User: Which surface of this putative thioredoxin from Pseudomonadota does the antibody Fv cover?

Target: MKSVLYLIVSVLLLACADQQGAQPPSRLEELRGHWVVINYWAQWCKPCIEEIPELNALDRTYDQVTVLGVNFDGATGQELAQQQQQLGVAFATLEADPSEDLGIPRPVVLPTTLIVSPDGELTQTLVGPQTLESLALATRQTTGGNTE

Starting Fv: VH: EVQLVESGPALVKPTQTLTLTCSFSGFSLSTSVSVDSWIRQPPGKALEWLALILYISGDDYITYSSSLKTRLTISKDTSKSQVVLTMTNMDPVDTATYYCARFDTSREPGVFSEALWGRGTLVTVSS VL: QPVLTQPPSASGTPGQRVTISCSGSSSNFGRLVVSWYQQVPGTAPKLLIYGNSNRASGVPDRFSGSKSATSASLAISGLQSEDEADYYCAAGYSSGGIILVFGGGTKLTVL

Here is the predicted structure of the unmutated complex.
Amino acid sequence: MKSVLYLIVSVLLLACADQQGAQPPSRLEELRGHWVVINYWAQWCKPCIEEIPELNALDRTYDQVTVLGVNFDGATGQELAQQQQQLGVAFATLEADPSEDLGIPRPVVLPTTLIVSPDGELTQTLVGPQTLESLALATRQTTGGNTE
Amino acid sequence: EVQLVESGPALVKPTQTLTLTCSFSGFSLSTSVSVDSWIRQPPGKALEWLALILYISGDDYITYSSSLKTRLTISKDTSKSQVVLTMTNMDPVDTATYYCARFDTSREPGVFSEALWGRGTLVTVSS
Amino acid sequence: QPVLTQPPSASGTPGQRVTISCSGSSSNFGRLVVSWYQQVPGTAPKLLIYGNSNRASGVPDRFSGSKSATSASLAISGLQSEDEADYYCAAGYSSGGIILVFGGGTKLTVL
Repeated sequence: MKSVLYLIVSVLLLACADQQGAQPPSRLEELRGHWVVINYWAQWCKPCIEEIPELNALDRTYDQVTVLGVNFDGATGQELAQQQQQLGVAFATLEADPSEDLGIPRPVVLPTTLIVSPDGELTQTLVGPQTLESLALATRQTTGGNTE
Repeated sequence: EVQLVESGPALVKPTQTLTLTCSFSGFSLSTSVSVDSWIRQPPGKALEWLALILYISGDDYITYSSSLKTRLTISKDTSKSQVVLTMTNMDPVDTATYYCARFDTSREPGVFSEALWGRGTLVTVSS
Repeated sequence: QPVLTQPPSASGTPGQRVTISCSGSSSNFGRLVVSWYQQVPGTAPKLLIYGNSNRASGVPDRFSGSKSATSASLAISGLQSEDEADYYCAAGYSSGGIILVFGGGTKLTVL
């Protein structure tokens, strides 16, 4: 993916005398118009493991919601894939930690779940395990006041 | 407001087991996330982390300094508002001031934004 | 266990600005969240800075923290005689769970 994008950007730059190498759009920028739920998790984190089915269900159930993971330990490649398989993570994982771009210090308490609006604004930081119900409410997929 | 007080013996002989207790007083209800930790400081030297208990939503997660792991046990007794450290096979190099500390997320979610330390207790290991 | 490296000492005169650095040996330093502690000799450490740059309750605004991908800094502006103390950076690391690491400490002398 990144290698293909570099080749495309390199070809485009041959037509100009310029300058900066284009960076690929961030995953978050690609998801404008959607609610984005960013979940920090680690394989040693028992409450993370317990909530993963709820996050998978959120990601499956609502077309306007996308769930993304951040591996707290920084696992990549085959190690990340093995951890995802072991824990049953069915949602994609961000390669870059979004906390700086969202204006917060990197979470060090797990699980932590960030709720990003369709406009790209961080609206909530949820500490501790969540449920499908709490996540659906936080992403405005169910109405306030009790299921409207 | 929470106050922390360390207690235990001031003098321990080589090879003995040290038991230290951290007692919490003036306690307000804790948040859903906190860390209780033991840190030591040999005279004139740097702070050295020993062990912690991370509390998240009803569960405890314990970690130890890798170099001391085989000698350390940390536990808590919520009924007594205490956190206990046990360190086996004490040696004169373990002479230090031992601190307990509590960290929590009360000021900012996701990070440890508050820290409370006890006054420390000096433990001397000598024959 | 990771190592956080600080200069062993620093000094300044009243009114000056002093910075204390903290660096790690790991390429993952950018993912760390750094805290700073002040320790007056004979007393317990006191939290100054958390979350890389946030001042703890009651800490004067002449104390500030900053963080880059490779280092962290504590700055003290308008240096005062009461600022003479030991200063420690600290971070939580992931190593099969959360661990806590302290830097070696910096002894600040106010001349």

Reply: It covers mostly loops, including W44, F72, D73 and the largely nonpolar stretch from P105 to V109. Structures and binding effects here are predictions from modelled interfaces, not measurements. HC and LC mark the antibody's heavy and light chains, unprefixed residues are the target's, and numbering is sequential along each chain.

User: HC D59 sits near E50, while LC R31 lies against R106 and hydrogen-bonds to the D73 backbone. What does HC D59Q/LC R31Q do?

Reply: Predicted affinity is much lower, and no reliable pose emerges. Removing like-charge pairings may not repay the loss of arginine's contacts.

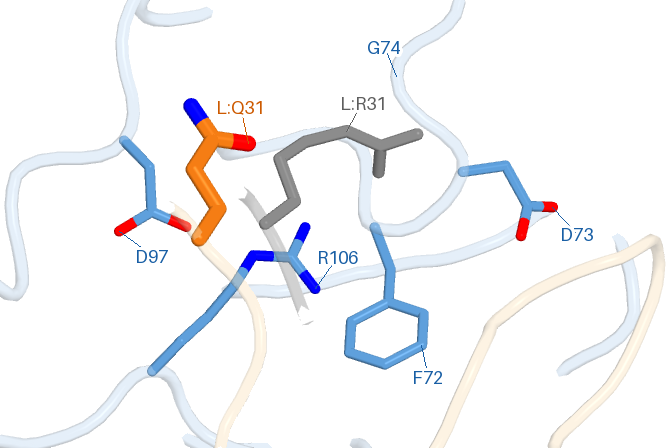
LC R31Q is shown near D73 and R106, with the old side chain gray, the new one orange and target residues blue. Throughout, dashed lines are the polar contacts of just the one model drawn; only those that persist from model to model count as bonds in the text.

User: LC V33 touches R106 and V108, LC S94 hydrogen-bonds to W44 and D73, and LC I98 touches W44. What about LC V33E/S94F/I98F?

Reply: It is predicted to impair binding severely, leaving the placement uncertain. Lost hydrogen bonds or crowding could contribute.

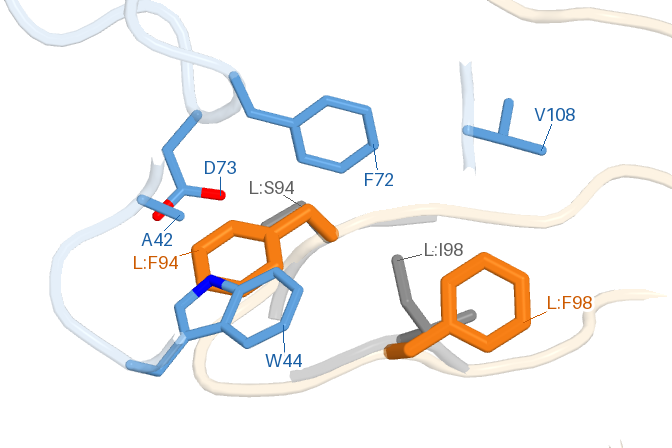
LC S94F/I98F is overlaid on the earlier pose near W44 and F72.

User: HC F112 rests on V108 and V109, and LC G97 grazes W44. How does HC F112N/LC G97D fare?

Reply: Far lower affinity is predicted, without a dependable pose. Asparagine probably suits those valines poorly, though either substitution could be responsible.

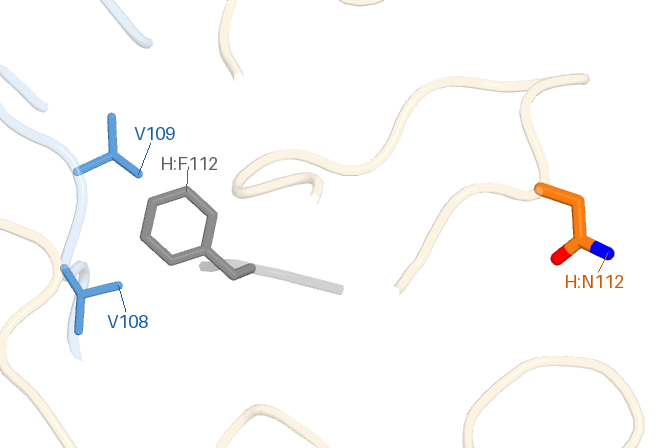
HC F112N is overlaid on the earlier pose beside V108 and V109.

User: And HC D59E/LC N54Y? The aspartate is near E50, and the asparagine has no stable contact.

Reply: Predicted affinity is much higher, making this the current lead. LC Y54 lies against I104 and P105, while HC E59 has no steady contact, even with E50. LC R31 shifts its packing from R106 to D73. Added nonpolar contact and reduced repulsion may both help.

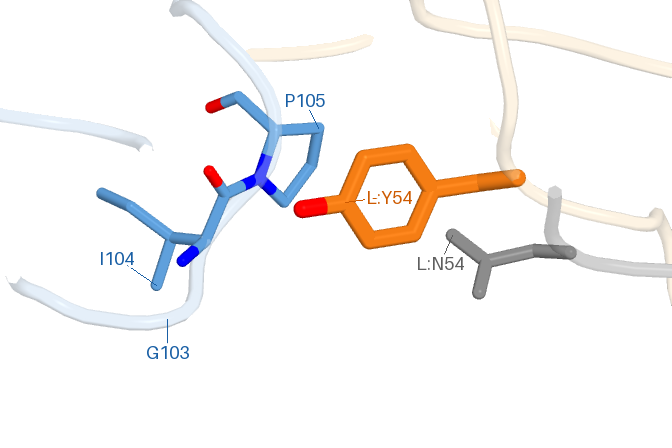
LC N54Y is shown with G103, I104 and P105.

User: In this lead, LC S94 has a backbone hydrogen bond with W44, which LC G96 brushes. What follows from LC S94N/G96R?

Reply: Binding is predicted to suffer greatly. Both new residues merely skim W44, and LC R31 loses its bond to the D73 backbone, so lost hydrogen bonds are a plausible cause.

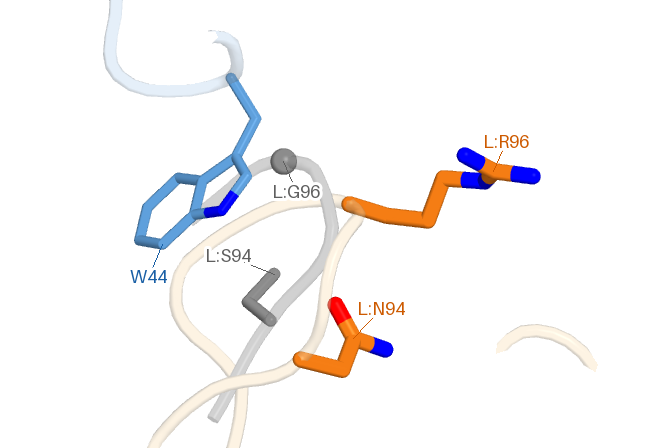
LC S94N/G96R is shown beside W44.

User: What about HC E59D/LC G96R, at positions that do little beyond that glycine's brush with W44?

Reply: Predicted affinity is lower. Neither new residue holds a contact, so the interface offers little explanation.

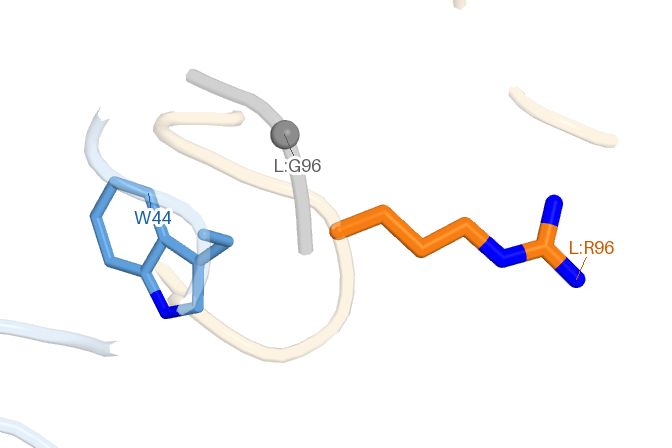
LC G96R is shown with W44.

User: HC Y61 touches P47, LC Y54 covers I104 and P105, and LC I98 grazes V108. How about HC Y61F with LC Y54I/I98V?

Reply: This variant is predicted to impair binding sharply. HC F61 and LC V98 keep those contacts, but LC I54 reaches only P105. Both like-charge pairings return, and HC V111 leaves V108. Reduced packing and renewed repulsion may share the blame.

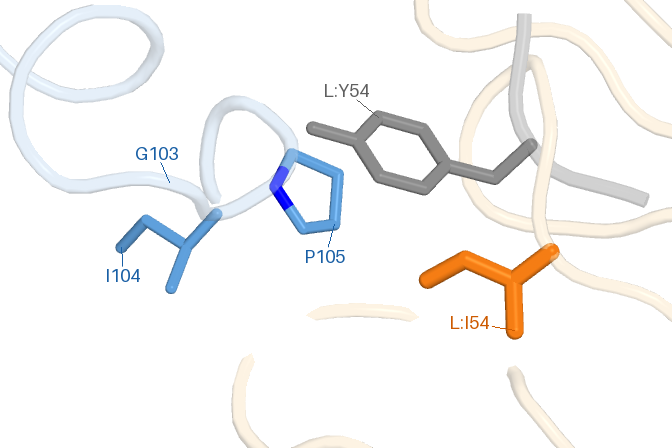
LC Y54I is shown with G103, I104 and P105.

User: HC G110 bonds backbone to backbone with V108 and V109, LC V33 touches R106 and V108, and LC I98 skims V108. What of HC G110Q with LC V33K/I98R?

Reply: Predicted affinity is far lower, with no trustworthy pose. Long side chains may crowd this loop, and positive charges may repel R106.

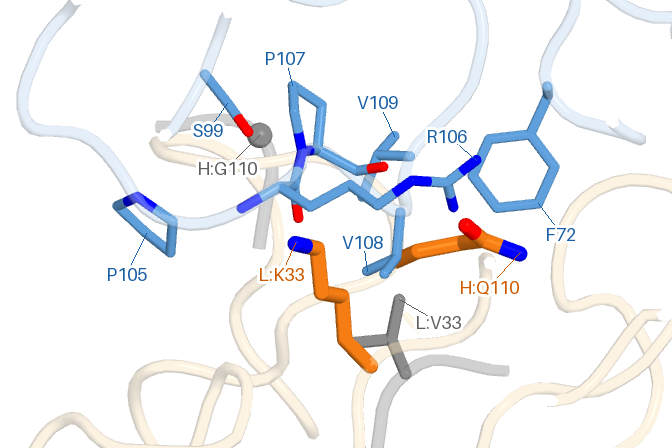
HC G110Q/LC V33K is overlaid on the earlier pose near R106, V108 and V109.

User: HC I56 touches G128, and LC S94 bonds with W44. Does HC I56L/LC S94N change anything?

Reply: Predicted affinity is about the same, so the current lead stays. HC L56 still touches G128, while LC N94 trades the hydrogen bond for packing against W44 and F72, perhaps an even exchange.

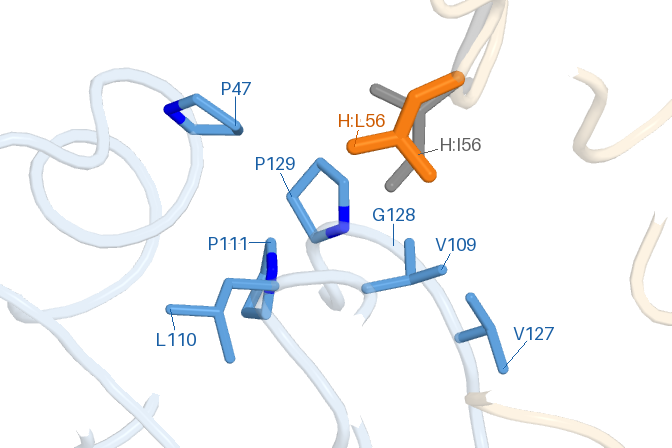
HC I56L is shown near V109, V127 and G128.

User: And HC I56Q/LC G96L, changing the residues against G128 and at the edge of W44?

Reply: A large drop in affinity is predicted, and the pose is unresolved. A polar amide may fit poorly in the isoleucine's nonpolar surroundings, though its effect is not isolated.

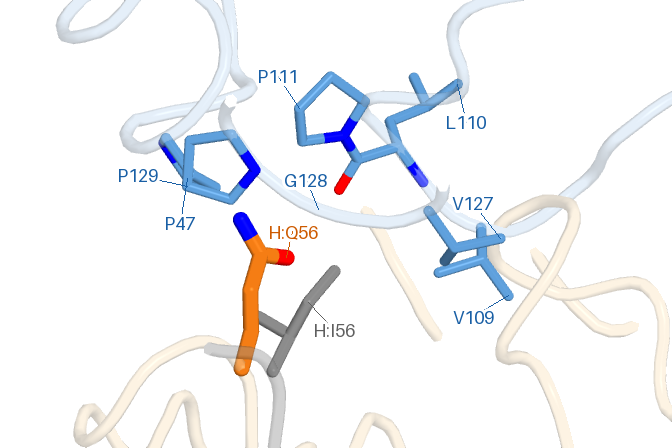
HC I56Q is overlaid on the earlier pose near V109 and G128.

User: LC G92 has no steady contact, LC S94 bonds with W44, and LC G96 grazes it. What does LC G92A/S94N/G96R do?

Reply: It is predicted to improve binding and becomes the current lead. LC A92 touches V108, LC N94 meets W44 and F72 and hydrogen-bonds to the V108 backbone, and LC R96 lies against W44. The same variant without LC G92A fares far worse, so alanine makes the difference in this combination, possibly by shaping the loop to seat its neighbours.

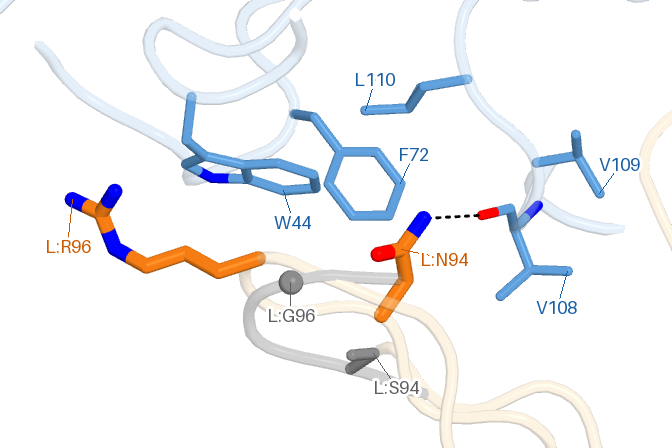
LC S94N/G96R is shown near W44, F72 and V108, with the old binder overlaid on the new pose.

User: HC I56 now touches V109, and LC S95 brushes W44. How does HC I56D/LC S95N compare?

Reply: Its predicted affinity is much lower, with no convincing placement. Burying a charge beside V109 could be costly.

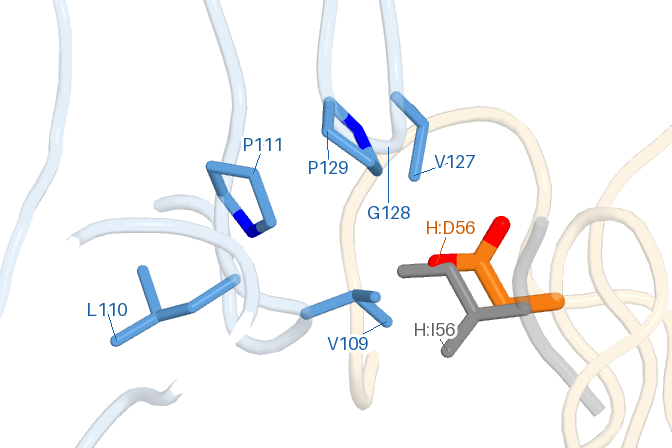
HC I56D is overlaid on the earlier pose near V109 and V127.

User: HC S57 rests on P129, and LC G97 skims W44. What about HC S57I/LC G97M?

Reply: The pair is predicted to impair binding heavily. No reliable pose shows why, though either site may lack room for a larger residue.

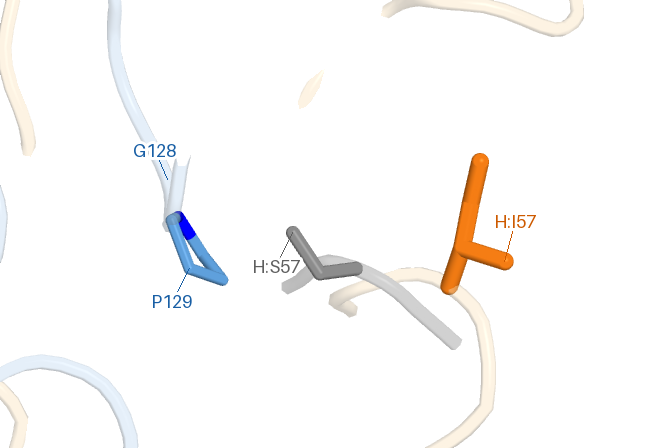
HC S57I is overlaid on the earlier pose beside G128 and P129.

User: HC I56 touches V109, and HC G110 pairs with the V108 and V109 backbone. What happens with HC I56L/G110S?

Reply: Predicted affinity is higher, and both substitutions enter the current lead. HC L56 reaches V109, V127 and G128. HC S110 keeps the V108 bond, loses the V109 one, bonds to the P105 backbone and touches P107. These gains seem to outweigh the losses, which include LC A92's contact with V108, but neither substitution is tested alone.

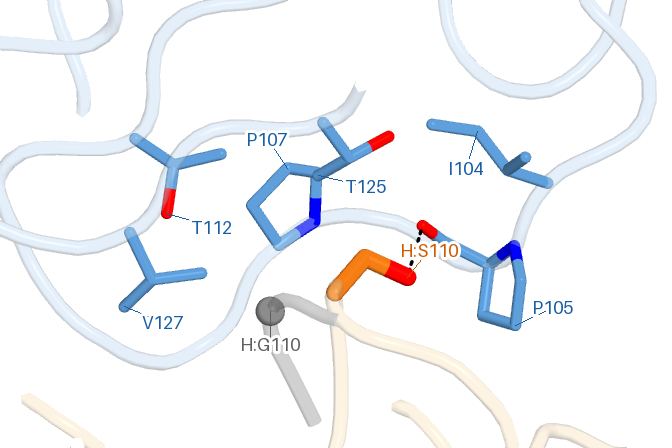
HC G110S is shown near P105 and P107.

User: HC V33 touches V127, and LC G51 grazes P105. What about HC V33F/LC G51F?

Reply: Predicted affinity is far lower. HC F33 meets V109 and V127, and LC F51 meets P105, but the pose shifts. HC E108 loses P105, and HC S110 loses P105 and P107. The rings probably push that antibody loop out of place.

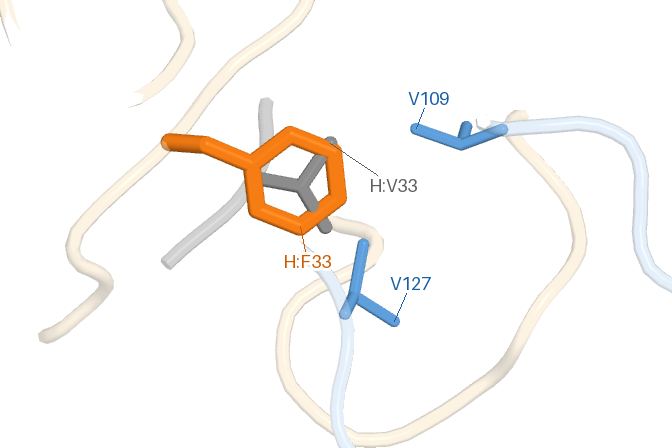
HC V33F is shown with V109 and V127, with the old binder overlaid on the new pose.

User: Which design comes out best overall?

Reply: The one carrying HC I56L/D59E/G110S and LC N54Y/G92A/S94N/G96R. Its predicted affinity is much higher than the start's, and its interface is modelled with confidence.

Final Fv: VH: EVQLVESGPALVKPTQTLTLTCSFSGFSLSTSVSVDSWIRQPPGKALEWLALILYLSGEDYITYSSSLKTRLTISKDTSKSQVVLTMTNMDPVDTATYYCARFDTSREPSVFSEALWGRGTLVTVSS VL: QPVLTQPPSASGTPGQRVTISCSGSSSNFGRLVVSWYQQVPGTAPKLLIYGNSYRASGVPDRFSGSKSATSASLAISGLQSEDEADYYCAAAYNSRGIILVFGGGTKLTVL

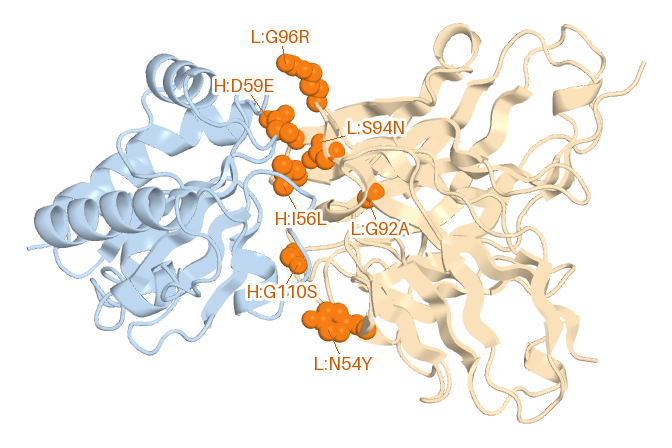
The final complex shows the target in pale blue, the binder in pale orange and side chains changed from the start as orange spheres.

User: So what does this target want from a binder?

Reply: The predictions favor nonpolar cover for its prolines and valines: aliphatic HC L56 against V109 and V127, aromatic HC F112 against V108 and V109, and HC V111 and LC Y54 against P105. They also favor hydrogen bonds to the target's backbone, from small HC S110 to P105 and V108, LC Y54 to G103, and LC R31 to D73. LC N94 against F72 and V108 and LC R96 against W44 are favored as a pair when LC A92 accompanies them.

They disfavor variants with polar or charged residues at HC 56 or 112, charges at LC 33, a long side chain at HC 110, or rings at HC 33 and LC 51. Because these substitutions come in combinations, each single-position preference remains an inference.